Mutating a nanobody against a Cryobacterium tetratricopeptide repeat protein

The target was a tetratricopeptide repeat protein from Cryobacterium.

Target sequence: MHEWTRLAAYARQHRGKVYFDQGNFDGALADFTAAVFLREKDGADADELDSSLLAVAVVESHIAARGLPA

Starting nanobody sequence: EVQLVESGGGVVQPGGSLRLSCAASGFDARQGLMYWYRQAAGIERELIASISINGYEDYVDSVKGRFTISRDNSENTMYLQMNSLRAEDTGLYYCAKLYYGGIGGGRLKKGKTGVWGQGTLVTVSS

Modelled complex:
């Protein structure tokens, strides 16, 4: 169970980085938030969880900036 | 000052429903990932649901299909609709917003990062 969950979180984090590099911030956000949830649920190491939280924070800032007036 | 206040808890019979609210002040709760946790007596706090800035939802298996997380952008409030309640759902329910890079040191600890409410008690009693 824990090993499967960790692999799933890793896969979501990895695909999210690909989406982010492509400018697909909605896709990246979906993957990064899933990684946070899986890592929090599984009790992942603080460094792993923190990495996913950073990714979410960065992507959310891009999404929020997209809605700001010029 | 940033605050989260949960409400809507109470006593219900098994099979009943409750809607919990998480009112945010001092920041725009619509602007990021937020969570619901619960804590039964003698057990560590359990993550049960999350919602992202653009509305992506996640749930633990034990509540999927019964609980629905949502957010009302016009009221700066997050909700948890709880249906088909069971005795094992009894506990103190918290909302939370977790931030990257918390307080100095940079390390996240369970229950010690971001902003947390004081909790609202849900009792499912037969």
């Amino acid at each position: 169970m824990h090993e499967w969950t960790r692999l799933a979180a890793y896969a979501r984090q990895h695909r999210g980085k690909v989406y982010f590099d492509q400018g697909n911030f909605d896709g990246a956000l979906a993957d990064f938030t899933a990684a946070v949830f899986l890592r929090e649920k599984d009790g992942a190491d603080a460094d792993e969880l923190d990495s996913s939280l950073l990714a979410v924070a960065v992507v959310e800032s891009h999404i929020a900036a997209r809605g700001l007036p010029a | 000052e940033v605050q989260l206040v949960e409400s809507g808890g109470g006593v219900v019979q098994p099979g009943g429903s409750l809607r919990l609210s998480c009112a945010a002040s001092g920041f725009d709760a619509r602007q990021g990932l937020m969570y619901w946790y619960r804590q039964a007596a003698g057990i560590e706090r359990e993550l049960i649901a999350s919602i992202s800035i653009n509305g992506y939802e996640d749930y633990v298996d034990s509540v999927k299909g019964r609980f629905t997380i949502s957010r009302d952008n016009s009221e700066n409030t997050m909700y948890l609709q709880m249906n088909s309640l069971r005795a094992e759902d009894t506990g103190l329910y918290y909302c939370a917003k977790l931030y990257y890079g918390g307080i100095g040191g940079g390390r996240l600890k369970k229950g010690k990062t971001g902003v947390w409410g004081q909790g609202t008690l849900v009792t499912v009693s037969s």

Every structure and binding outcome described here was predicted by computation, and none was measured.

The first step was G104F, in the nanobody's CDR3 (numbering is sequential along each chain), and it ranked worse than the starting design. The mutation put a large aromatic ring where a flexible glycine had been. Neither version could be placed on the target with confidence, so no contact could account for the drop, and the starting sequence remained the best design so far.

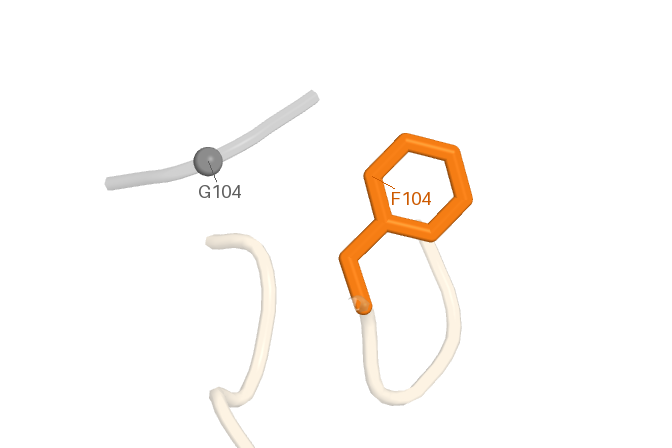
G104F, with the old binder overlaid on the new pose, the old side chain in gray and the new one in orange; target residues, blue in these close-ups, are too distant to appear here. These views use one predicted model apiece and draw its polar contacts as dashes; some don't hold up in repeat predictions, and the text doesn't count them.

With S50M, in CDR2, predicted binding was essentially unchanged. Trading a small hydroxyl side chain for a long, greasy one left the nanobody's position on the target as uncertain as before, and Ser50 was kept.

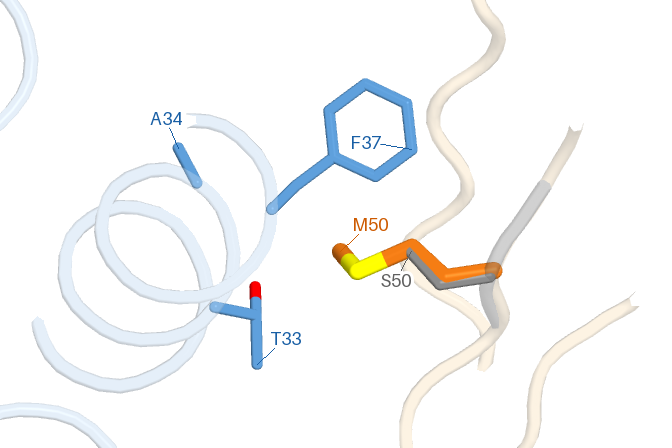
S50M, shown with target residues Thr33, Ala34 and Phe37.

S52L, two residues further along CDR2, came out behind in the prediction. Leucine added branched bulk and removed a hydroxyl. Either might have mattered, but there was no dependable model of the complex to distinguish them.

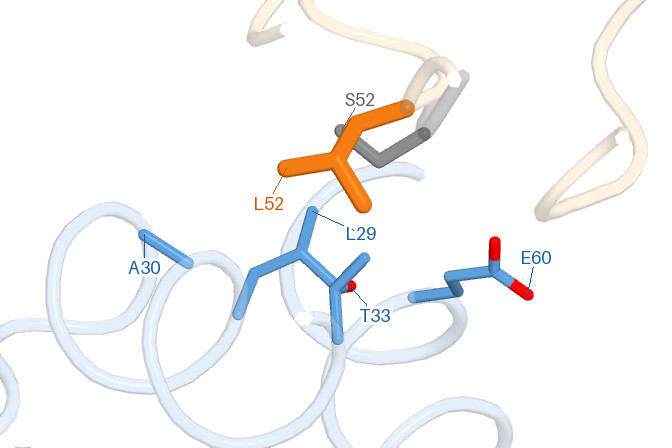
S52L, with Leu29, Ala30, Thr33 and Glu60 of the target.

In CDR1, G32Y sent computed binding down relative to the start. Glycine can fit tight spaces and adopt backbone angles that other residues find costly, so tyrosine may have disturbed the loop. The docking was unresolved with either residue.

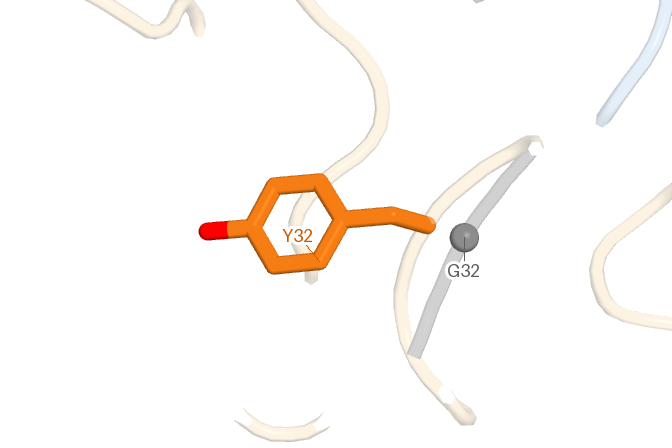
G32Y, with the old binder superposed on the new pose and no target residue near enough to draw.

G32R, at the same position, also ranked lower. Arginine is flexible and positively charged where tyrosine is aromatic and neutral, which suggested that the loss of glycine mattered more than what replaced it. There were no reliable contacts to check this against.

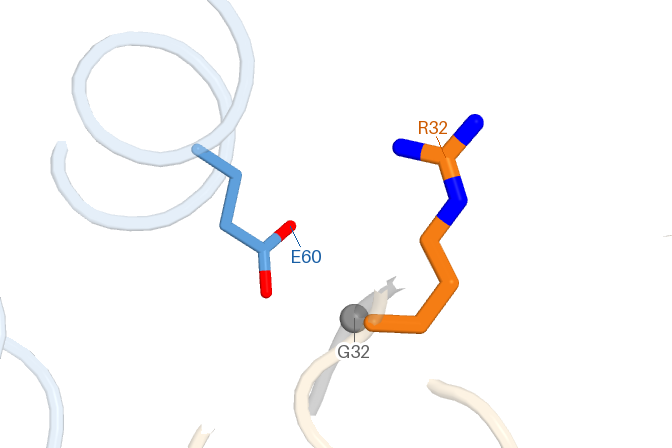
G32R, shown with the target's Glu60.

Next came L33Y, the neighbouring CDR1 position, and predicted binding was reduced. An aliphatic side chain gave way to a longer, rigid ring with a polar tip. The ring may have been harder to accommodate, though neither complex was defined well enough to show a clash. The binder kept Leu33.

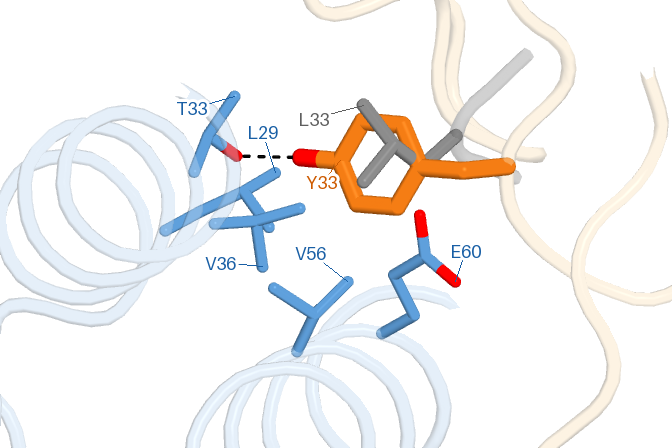
L33Y, with target residues Leu29, Thr33, Val36, Val56 and Glu60.

Back in CDR2, N54R ranked worse than the starting design. It replaced a short, neutral amide with a long cation, changing reach and charge together, and the uncertain poses gave no way to separate the two.

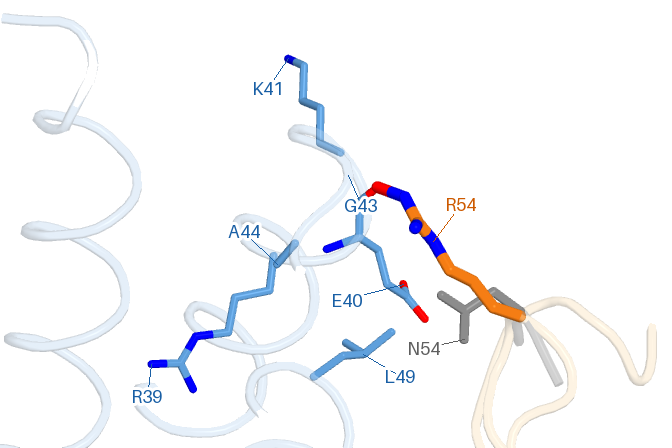
N54R, with the old binder overlaid on the new pose and target residues including Arg39, Glu40, Lys41 and Leu49.

Computed binding also went down with Y100E, which exchanged an aromatic residue in CDR3 for a carboxylate. The nanobody still had no settled position on the target, so the loss could not be traced to any particular partner.

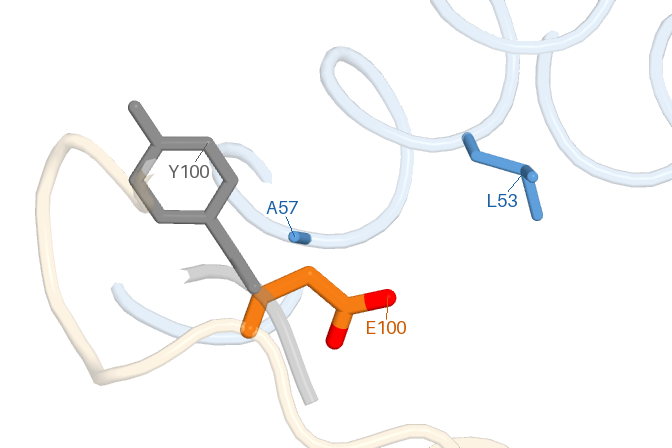
Y100E, with the old binder superposed on the new pose, alongside the target's Leu53 and Ala57.

Y56F, in CDR2, ranked about level with the start. This mutation removed only the hydroxyl from the ring. That group apparently made little difference to a design whose binding mode was still undefined, and the change was not carried forward.

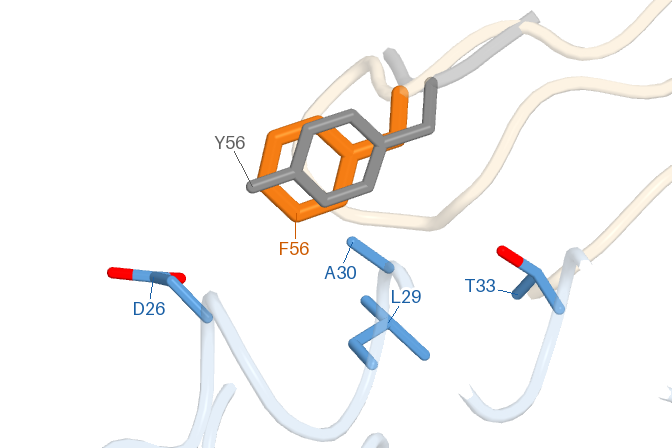
Y56F, shown with Asp26, Leu29, Ala30 and Thr33 of the target.

Y59W, also in CDR2, left predicted binding much as it was. The larger indole preserved the aromatic character of the position but brought the complex no clear orientation. The starting sequence was still the best design so far.

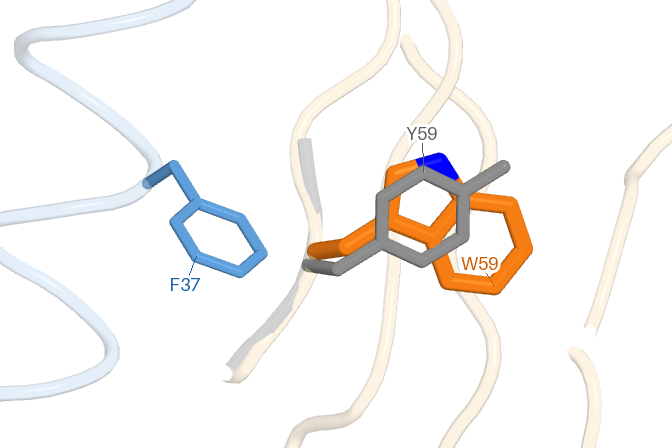
Y59W, with the target's Phe37.

The next step, N54Q, came out behind in the prediction. Glutamine kept the amide at this CDR2 position and extended it by a single methylene. Since the longer arginine had also lost ground, side-chain length was a plausible common cause, though no trustworthy pose supported it.

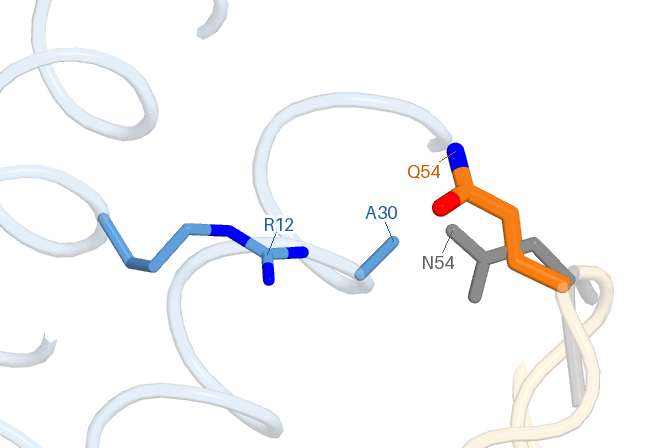
N54Q, with the old binder overlaid on the new pose and target residues Arg12 and Ala30.

G32A returned to CDR1 and ranked lower than the start. Alanine added only a methyl group, so the earlier losses here were hard to blame on large side chains alone. With the docking still ambiguous, a need for glycine within the loop was the simplest inference.

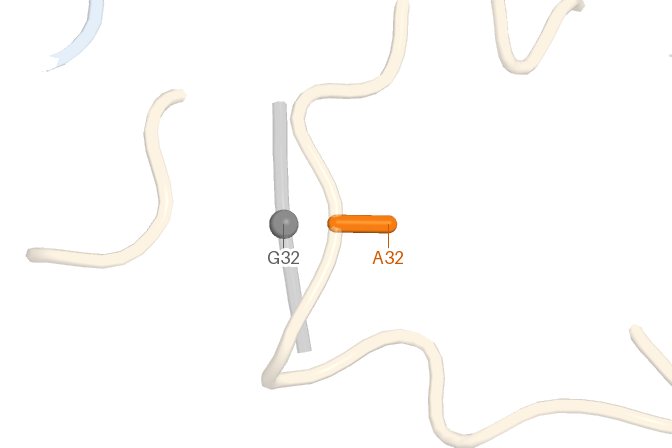
G32A, with the old binder superposed on the new pose; no target residue lies within drawing range.

With G32H, predicted binding was again reduced. The polar imidazole gave no interpretable interface either, but the result fitted the pattern at this position, where small, aromatic and charged replacements had all fallen behind glycine. Gly32 stayed.

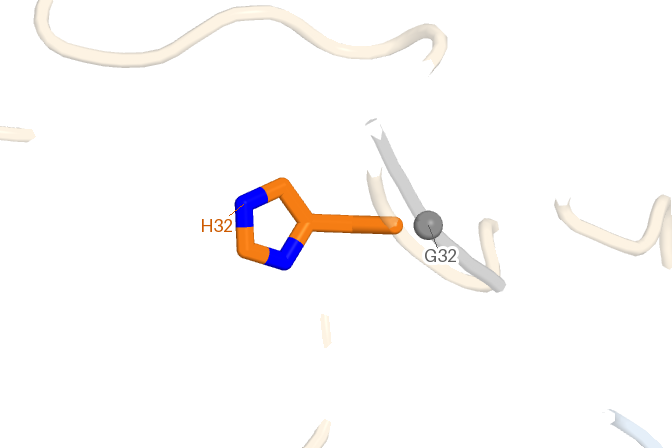
G32H, with the old binder laid over the new pose and no target residue close enough to show.

One residue earlier in CDR1, Q31I came out roughly even with the starting design. A polar amide became a branched hydrocarbon, a sizeable chemical change that the position seemed to tolerate. The placement on the target stayed doubtful, and glutamine was retained.

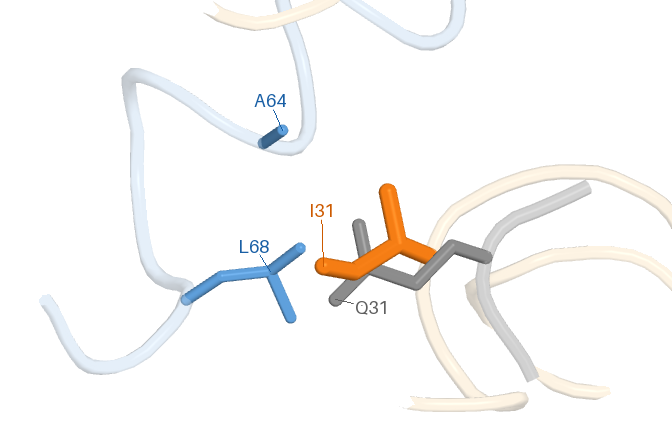
Q31I, shown with target residues Ala64 and Leu68.

Y100M, in CDR3, ranked worse. Methionine is neutral and hydrophobic, so the negative charge of the earlier glutamate could not be a general explanation for losses at this position. The models were too uncertain to supply another.

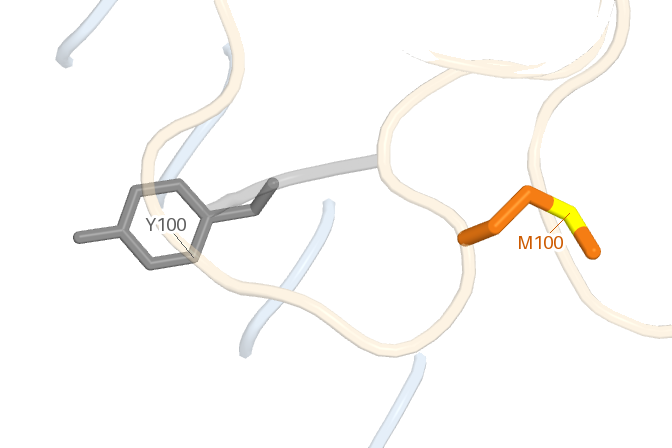
Y100M, with the old binder overlaid on the new pose and no target residue near enough to appear.

Y100G removed that side chain altogether, and computed binding held about steady. The setbacks with glutamate and methionine were therefore unlikely to reflect just the missing ring. Glycine may have let the loop rearrange, but there were no credible contacts to explain the difference. Tyr100 was kept, and the best design so far remained the starting one.

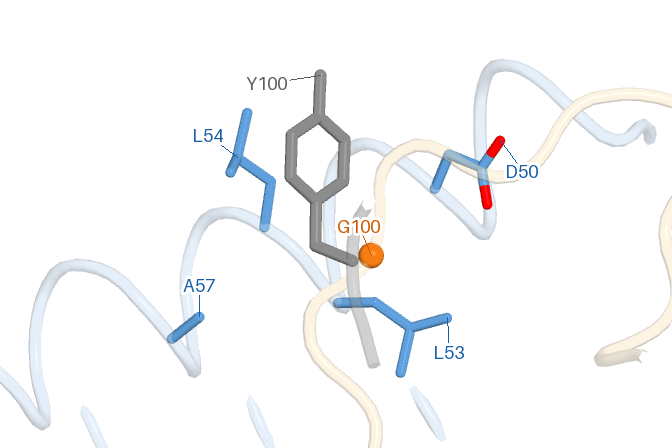
Y100G, with Asp50, Leu53, Leu54 and Ala57 of the target.

D28T, in CDR1, came out ahead in the prediction and became the best design so far. With Asp28 the nanobody had lacked a convincing pose, whereas now it had one, in which its Leu33 rested against target Thr33 and its Tyr35 against target Val36. Thr28 itself made no consistent contact with the target, so the benefit was probably indirect. Removing a negative charge may have eased the approach to a rather acidic surface, or the branched threonine may have altered the shape of CDR1. The contacts did not settle the question.

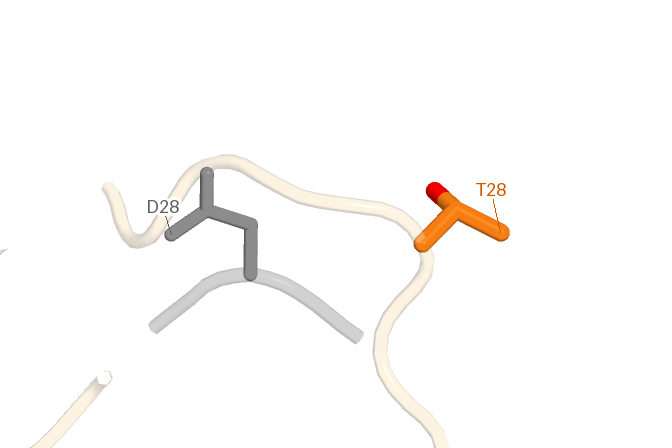
D28T, with the old binder superposed on the new pose and no target residue within drawing range.

Y35W, at the end of CDR1, was made on the D28T design and ranked far higher than it. Tyrosine had leaned on the target's Val36. Tryptophan kept that contact and also reached target Phe37 and Glu40, the adjacent residue and the one a helical turn along. The broader indole probably covered this patch more fully, since valine, phenylalanine and the methylenes of glutamate all offer nonpolar surface. The interface shifted elsewhere too: the binder's framework residue Leu47 gained a contact with target Lys41, while its Leu33 lost the one with target Thr33. Some of the large gain may therefore have come from a reseating of the nanobody. The mutation was kept.

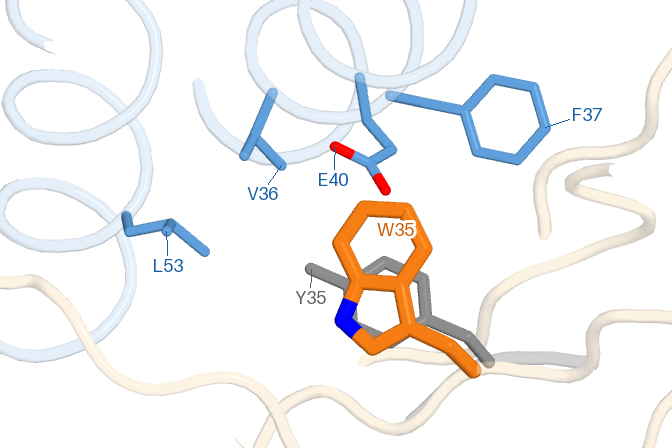
Y35W, shown with target residues Val36, Phe37, Glu40 and Leu53.

The best design overall carried D28T and Y35W. It ranked far better than the start, and its interface was predicted with moderate confidence.

Final sequence: EVQLVESGGGVVQPGGSLRLSCAASGFTARQGLMWWYRQAAGIERELIASISINGYEDYVDSVKGRFTISRDNSENTMYLQMNSLRAEDTGLYYCAKLYYGGIGGGRLKKGKTGVWGQGTLVTVSS

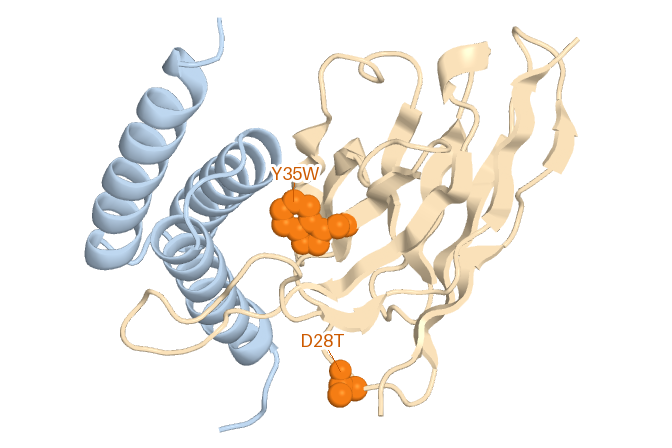
The whole final complex, with the target in pale blue, the binder in pale orange and the side chains changed by D28T and Y35W as orange spheres.

Taken together, the predictions favored a binder that laid hydrophobic side chains across the target's helices and met the acidic residues among them with polar groups. The clearest preference was for a broad aromatic residue at binder position 35, with tryptophan covering target Val36, Phe37 and Glu40. The binder's Leu47, Ser50, Asp58 and Val60 also gathered around target Phe37, and Leu47 and Val60 extended to target Lys41. Target Glu40 took a hydrogen bond from the binder's framework Tyr37 and formed a salt bridge with Lys112 of CDR3, so the framework shared this patch with the loops.

Further along the target sequence, Leu53 was met by the binder's Leu98 and Tyr100, and that tyrosine also lay against target Asp50, Leu54 and Ala57. Binder Leu33 touched target Val56, binder Ile53 touched target Glu60 and Ile63, and binder Arg30 reached target Ala64. Backbone hydrogen bonds linked binder Leu33 and Ile53 to target Glu60, and binder Gly101 to target Asp50. In CDR2, Ser52 and Asn54 sat against target Leu29, Asn54 hydrogen-bonded to target Asp26, and Tyr56 covered target Ala30. That arrangement might explain the preference for short side chains at 52 and 54, although the alternatives were tried only before a pose had emerged.

For this target, then, the predictions favored a nanobody with tryptophan at 35, threonine rather than aspartate at 28, glycine at 32, leucine at 33 and small polar residues at 52 and 54. On the starting background they disfavored every replacement tried for Gly32, as well as tyrosine at 33, leucine at 52, arginine or glutamine at 54, glutamate or methionine at 100, and phenylalanine at 104. Added bulk improved predicted binding only at position 35, where it extended an existing contact across the face of a target helix.